Nanobody designs against molybdopterin synthase sulfur carrier subunit

The target is the molybdopterin synthase sulfur carrier subunit from Acidobacteriota.

Target sequence: MKVNVLFFGATADLVGSRAFETSLPETSVAADVISLLRAKYPNLRDRKLLVAVNEQYVGENTRLSNGDQLAVFTPVSGG

Starting nanobody, numbered sequentially along the chain: QVQLQESGGGLVQAGGSLRLSCAASGHTDVLFYMGWFRQAPGKEREFVGAIRLNSGSTSYADSVKDRFTISRDNAKNTVYLEMNNLKPEDTAVYYCAASVLPSPALRRPSYAYYWGQGTQVTVSS

Predicted structure:
């Protein structure tokens, strides 16, 4: 399946990109995307990452579907 | 930024044995699986076997089950493929592969994120 990964704010700065598309096994969950991102972007290896699927925060075991939009964030201190 | 380097390939008589090694270097903490695929002339790359790095759990293609064994070095990021009772149909280029996905076992080439250069194994009759 294919999914779109979007980066916002500080996360976009860390990776040097705003988005990319990737292919994943049909059984993939949100945690698989997190692991892929840490492999693809060294600056994310040691950071806590939060994932929103289709604009809703999800747990790590949430199953993904073809065409999903994944927004990836690093937690920030409240303001 | 992981590099995989295979070694141990060569020419062997049918019924013989070989041991392949795959050394992983770089940011190896991102890896969840390592394994072996092979490609015979005129054929697609096929699964041979894989090991889950955190548990040591192994899986094998049916064609090599009971003849091939995958193991790892506890002190190194190195995975081995022990091949016994080799047959001419085992002749292929053997590729080390690594997956960064924790969920699916490394059973398909499309699941691999990193690949080695390959090492030739030739089994003569």
């Amino acid at each position: 399946m294919k999914v779109n990964v979007l980066f916002f704010g500080a996360t976009a700065d860390l990776v040097g990109s705003r988005a990319f598309e990737t292919s994943l096994p049909e059984t993939s969950v949100a945690a698989d995307v997190i692991s892929l991102l840490r492999a693809k972007y060294p600056n994310l290896r040691d950071r806590k990452l939060l994932v929103a699927v289709n604009e809703q925060y999800v747990g790590e075991n949430t199953r993904l579907s073809n065409g999903d939009q994944l927004a990836v964030f690093t937690p920030v201190s409240g303001g | 930024q992981v590099q995989l380097q295979e070694s141990g390939g060569g020419l062997v008589q049918a019924g013989g044995s070989l041991r392949l090694s795959c050394a992983a270097s770089g940011h190896t903490d991102v890896l969840f699986y390592m394994g072996w695929f092979r490609q015979a002339p005129g054929k697609e790359r096929e699964f041979v076997g894989a090991i889950r790095l955190n548990s040591g759990s192994t899986s094998y293609a049916d064609s090599v089950k009971d003849r091939f064994t995958i193991s790892r070095d506890n002190a190194k990021n190195t995975v081995y493929l022990e091949m016994n009772n080799l047959k001419p149909e085992d002749t292929a280029v053997y590729y080390c592969a690594a997956s960064v996905l924790p969920s699916p076992a490394l059973r398909r080439p499309s699941y691999a994120y990193y690949w080695g250069q390959g090492t030739q194994v030739t089994v003569s009759s």

Every structure and binding outcome described here is a computed prediction, and none has been measured.

Q: What happens when the binder takes V30A/N54S, in its CDR1 and CDR2 loops?

A: The design is predicted to bind worse than the start, which remains the working design. Both edits shorten a side chain, one nonpolar and one polar. Neither binder can be placed reliably on the target, so contacts cannot explain the difference.

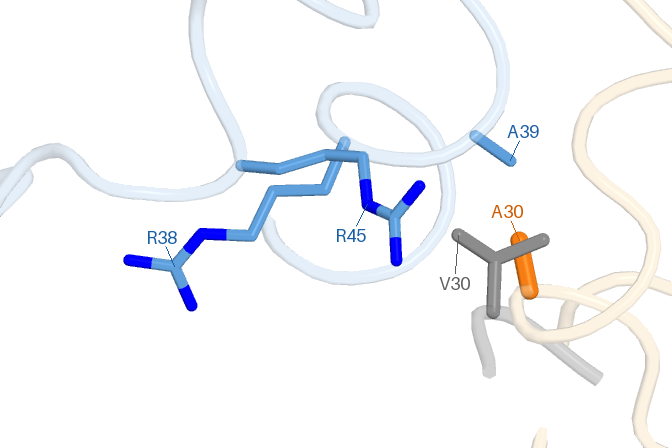
V30A is shown near target R38, A39 and R45, with the old side chain in gray, the new one in orange and target residues in blue. Throughout, dashed lines are the polar contacts of just the one model drawn; the text counts only contacts that most of the models share.

Q: How does D29W/V30A/L101Y fare, with edits in CDR1 and CDR3?

A: It ranks worse and is dropped. The added aromatic rings offer broad surfaces for packing, but the binder's position stays uncertain, and no single edit can be blamed.

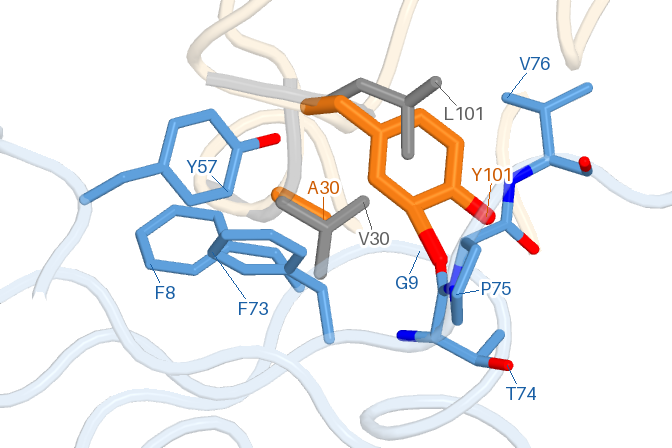
L101Y and V30A appear with target F8, Y57, F73 and P75, the old binder overlaid on the new pose.

Q: What about V30I/S103D/Y114R, which enlarges a CDR1 side chain and puts opposite charges into CDR3?

A: This is a poorer predicted binder than the start. With no dependable pose, there is no telling whether either charge finds a partner.

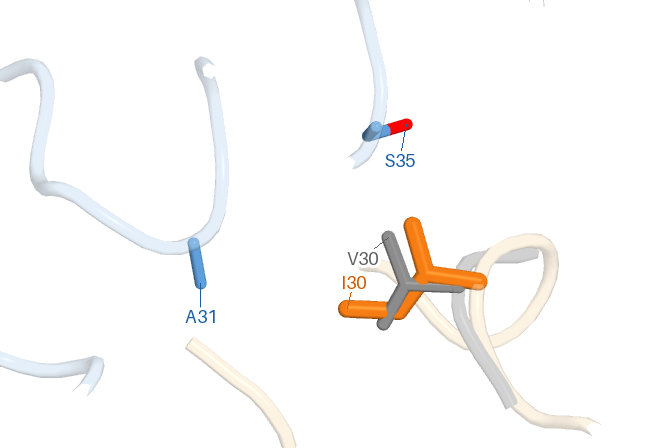
V30I is drawn beside target A31 and S35, with the old binder superimposed on the new pose.

Q: Suppose both ends of CDR3 change, with V100P/Y113R/Y114K. What follows?

A: The modelled interaction gets weaker, and the start is kept. Proline restricts the backbone, while flexible, positively charged side chains replace two rings. The placement is again too uncertain to show which matters.

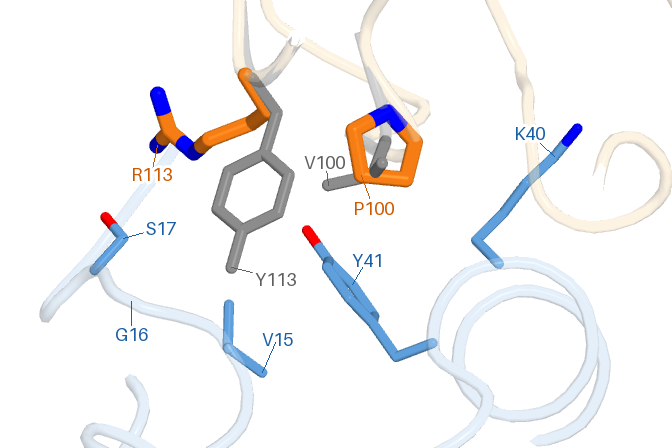
V100P and Y113R are shown with target V15, S17, K40 and Y41, the old binder laid over the new pose.

Q: Where does D29R/S103G/Y113F rank?

A: It ranks worse than the start and is set aside. The edits reverse a charge in CDR1, loosen the CDR3 backbone and remove a tyrosine hydroxyl, but there are no trustworthy contacts to interpret.

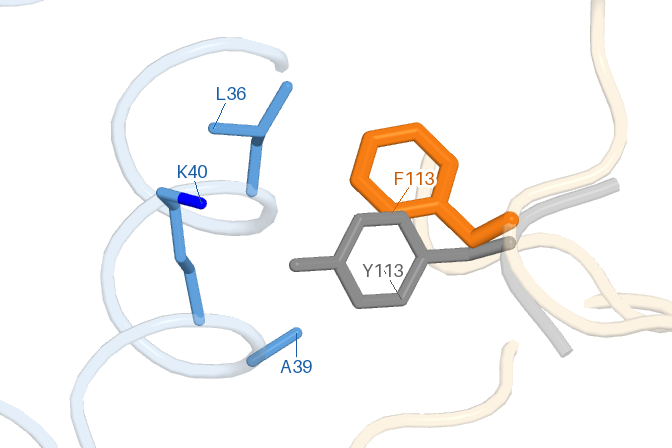
Y113F is shown beside target L36, A39 and K40.

Q: What does V100M/P102S do in CDR3?

A: The pair is predicted to be harmful, so the start stays. Replacing a branched valine and a rigid proline may make the loop more mobile, though without a settled pose that is only conjecture.

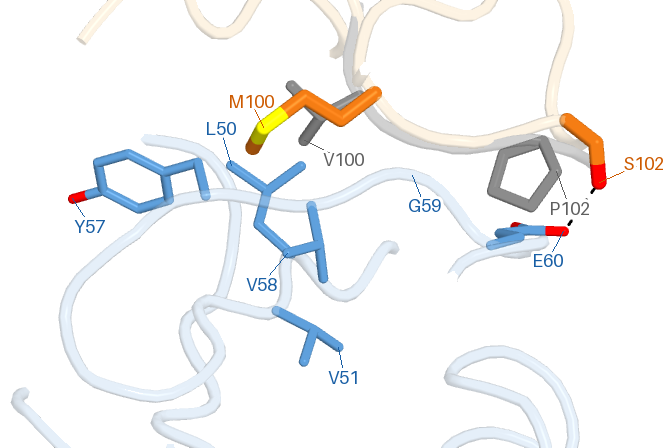
V100M and P102S appear near target L50, V51, Y57 and E60, with the old binder overlaid on the new pose.

Q: And D29W/Y114R, one edit in CDR1 and one at the end of CDR3?

A: This design is predicted to bind better and becomes the working design. The binder now has a well-defined pose, with its W29 lying against R38 and R45 in a helical part of the target. Tryptophan suits arginine neighbours because its broad ring can rest against their long side chains and flat charged tips. Binder R114 makes no lasting contact, which points toward W29 as the useful edit. Still, the two arrive together, and each has appeared in a poorer design with other partners.

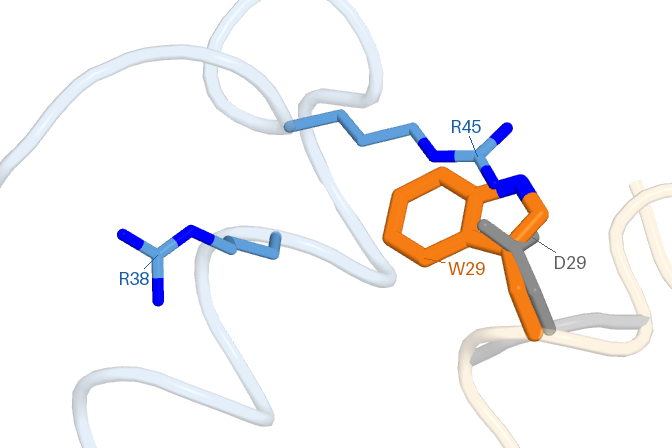
D29W is shown with target R38 and R45.

Q: With W29 and R114 in place, what comes of V100L/L101Y/P102D?

A: The modelled interaction gets much weaker, and the edits are discarded. In the working design, this CDR3 stretch covers a target helix and a nearby loop. Binder V100 touches target L36 and A39, binder L101 meets target P25 and D32, and binder P102 sits against target A31, D32 and S35. After the edits, the pose is no longer reliable. An aspartate close to target D32 could be repelled, and losing proline could alter the loop's shape, but neither effect is isolated.

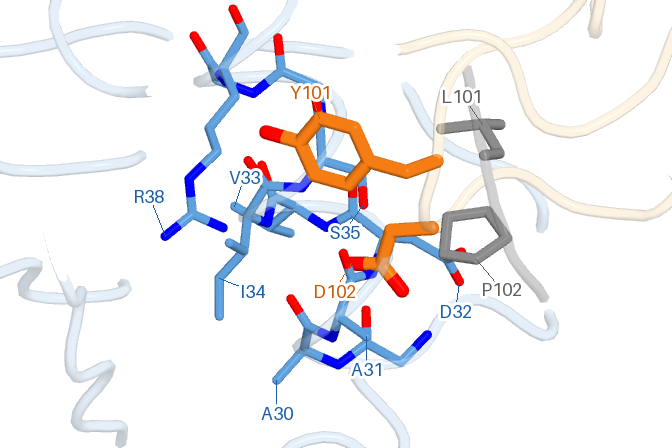
P102D and L101Y are drawn along target V29 through R38, with the variant laid onto the earlier pose.

Q: What is the effect of Y111M alone, further along CDR3?

A: It makes a far poorer predicted binder, so Y111 stays. The tyrosine rests on target P25, whereas the methionine variant has no clear placement. Aromatic rings often stack well on proline, and a flexible methionine probably cannot supply the same flat face. The tyrosine may also support the shape of its own loop.

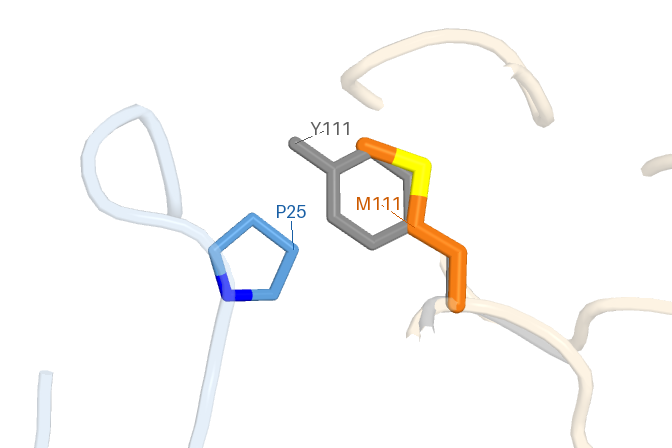
Y111M appears beside target P25, with the variant superimposed on the earlier pose.

Q: How does the middle of CDR3 respond to P102Y/S103L/P104L?

A: The design ranks worse and is not kept. Beforehand, binder P102 fits against the target helix, the backbone of binder S103 hydrogen-bonds to target D32, and binder P104 touches target P25. Afterwards, the pose is uncertain. Three bulkier residues and the loss of both prolines may disturb a closely fitted turn, though any one edit might be tolerated alone.

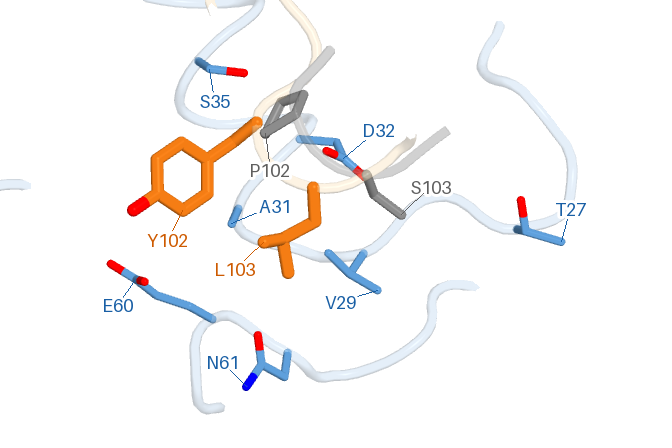
P102Y and S103L are shown with target residues including T27, A31, D32 and S35.

Q: What if aspartate goes into both CDR1 and CDR3, with W29D/Y111D?

A: The result is predicted to bind far worse, and the working design stands. The edits remove the ring lying on target R38 and R45 and the ring lying on target P25, leaving no dependable pose. Aspartate might seem a natural partner for the arginines, but any such attraction fails to rescue this pair. Since replacing binder Y111 is already costly alone, the share due to W29D is unknown.

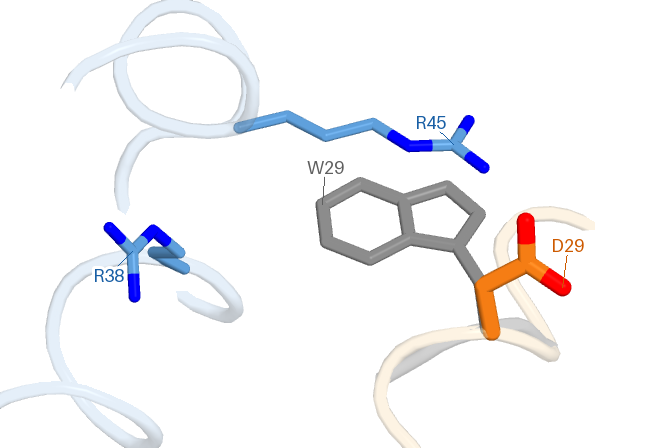
W29D is drawn with target R38 and R45, the variant overlaid on the earlier pose.

Q: How does P104I do by itself?

A: It ranks far better and joins the working design. Binder P104 touches only target P25, while isoleucine keeps that contact and also reaches T27 in the same target loop. The branched nonpolar side chain probably covers this loop more fully, and freeing the backbone from proline may help. The similar P104L is part of an earlier, poorer design, so that loss may stem from its companion edits or from leucine's different shape.

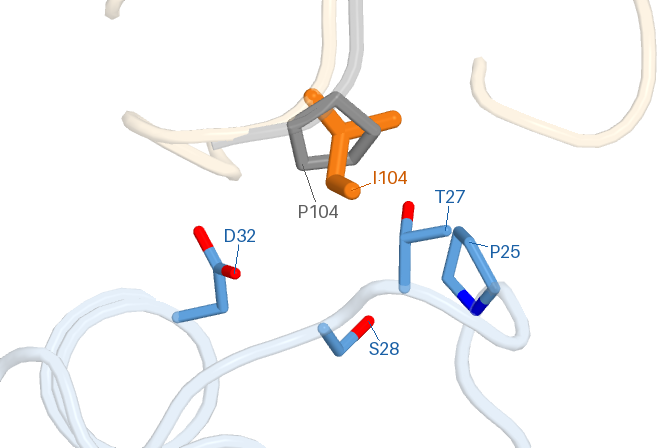
P104I is shown with target P25, T27, S28 and D32.

Q: On this background, what does V30A do in CDR1?

A: It is predicted to be very harmful, and valine is retained. Binder V30 sits against A39 on the target helix, and with alanine the binder cannot be placed with confidence. Target A39 has only a methyl side chain, so the binder probably needs valine's extra bulk to reach it.

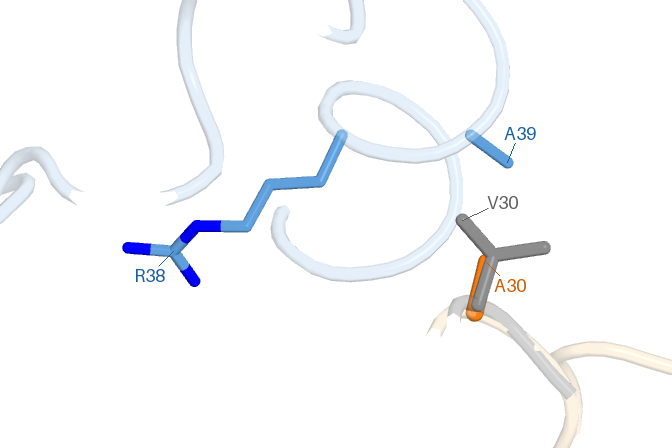
V30A appears near target R38 and A39, with the variant laid onto the earlier pose.

Q: What is the outcome of H27N/L101Y/P109E, spanning CDR1 and CDR3?

A: The modelled interaction gets stronger, and all three edits are carried forward. Binder Y101 keeps leucine's contacts with target P25 and D32 and adds target L36, which binder Y113 now touches too. Binder N27 only grazes target P42, where histidine had rested against it, and binder position 109 has no persistent contact before or after. Fuller coverage of the nonpolar target L36 is a plausible reason for the gain. However, L101Y is not tested alone, and it also occurs in two designs that rank worse.

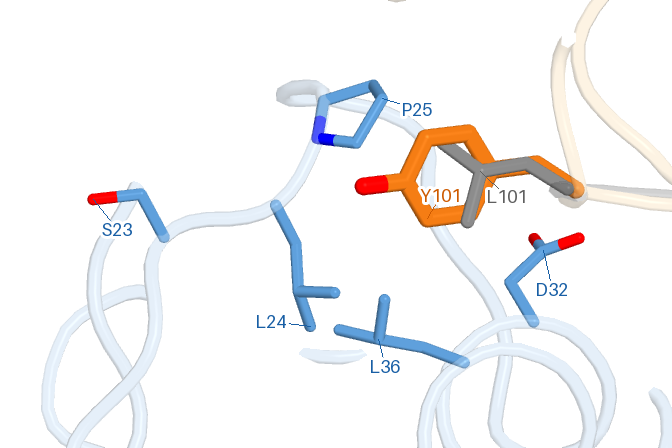
L101Y is shown with target S23, L24, P25, D32 and L36.

Q: What does N54S do alone in CDR2?

A: It is predicted to be harmless, ranking about the same, and the working design keeps N54. Neither asparagine nor serine holds a contact with the target, which fits the lack of change.

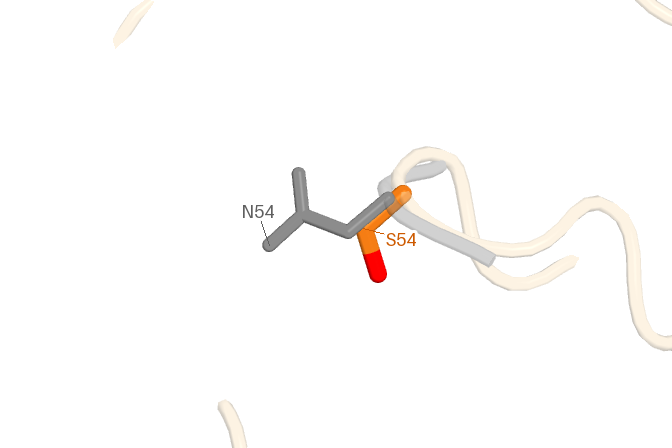
N54S is shown with no target residue near enough to draw.

Q: And if the original tyrosine returns alongside it, in N54S/R114Y?

A: Predicted binding is essentially unchanged, and the edits are not adopted. Binder S54 still has no steady contact. Binder Y114 brushes target A39, while its neighbour Y113 loses both its packing against that alanine and its hydrogen bond to the alanine's backbone. Those contacts therefore seem dispensable here, as does binder R114, which supports W29 as the likelier source of the gain from D29W/Y114R.

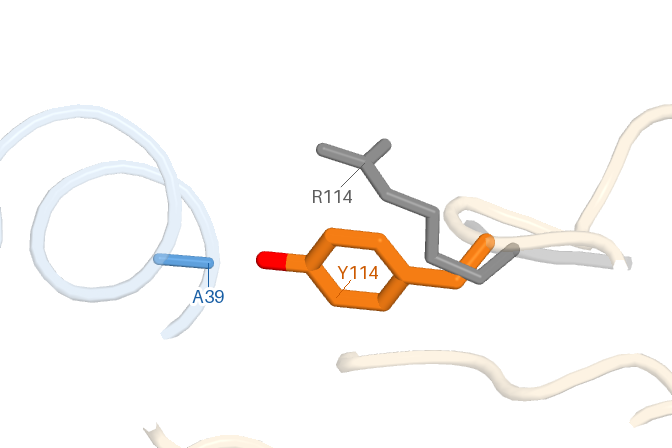
R114Y is drawn beside target A39.

Q: How does N27Y/P102F/Y113N compare with the working design?

A: It is a far poorer predicted binder and is rejected. Binder N27 has only a glancing contact with target P42 to lose. Binder P102, however, nestles against target A31, D32 and S35, and binder Y113 covers target L36 and A39 and hydrogen-bonds to the latter's backbone. The variant has no reliable pose. Phenylalanine may crowd the helix or change the turn, and asparagine may leave target L36 less covered, but these effects cannot be separated.

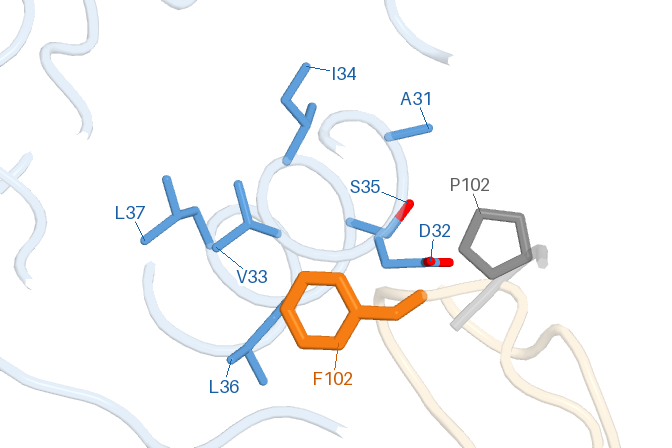
P102F appears along target A31 through L37, with the variant superimposed on the earlier pose.

The best design overall carries H27N/D29W/L101Y/P104I/P109E/Y114R. It ranks far better than the start and has a confidently predicted interface.

Final sequence: QVQLQESGGGLVQAGGSLRLSCAASGNTWVLFYMGWFRQAPGKEREFVGAIRLNSGSTSYADSVKDRFTISRDNAKNTVYLEMNNLKPEDTAVYYCAASVYPSIALRRESYAYRWGQGTQVTVSS

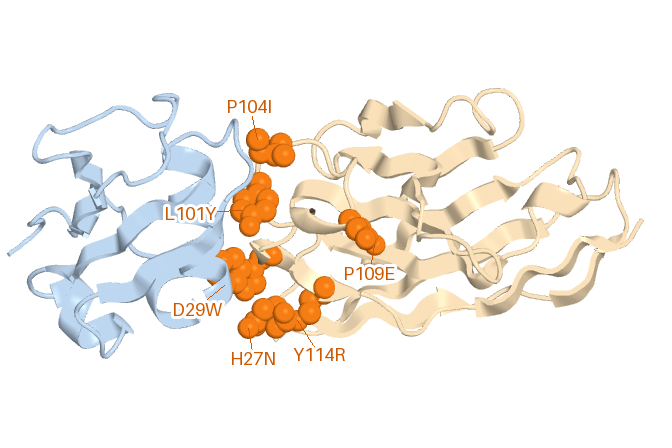
The whole final complex is shown with the target in pale blue, the binder in pale orange and side chains that differ from the start as orange spheres.

For this target, the predictions favor aromatic and nonpolar side chains from CDR1 and CDR3, spread over its helical surface and the loop containing its P25. In CDR1, they favor tryptophan at 29 against target R38, P42 and R45, and valine at 30 against target A39. On the target loop, they favor binder I104 reaching target P25 and T27, and binder Y111 resting on target P25. Single edits give the clearest evidence for binder V30, I104 and Y111.

Along the target helix, the favored design uses binder V100, Y101 and Y113 to cover target L36, and a compact binder P102 against target A31, D32 and S35. Binder S103 hydrogen-bonds to target D32 through both backbone and side chain. These preferences are less certain because they come from combined edits. Binder positions 54 and 114 appear tolerant of serine and tyrosine, respectively. The predictions argue against shrinking binder V30 or removing the ring of binder Y111 and, more tentatively, against replacing binder W29 or Y113 or putting a bulky or acidic residue in place of binder P102.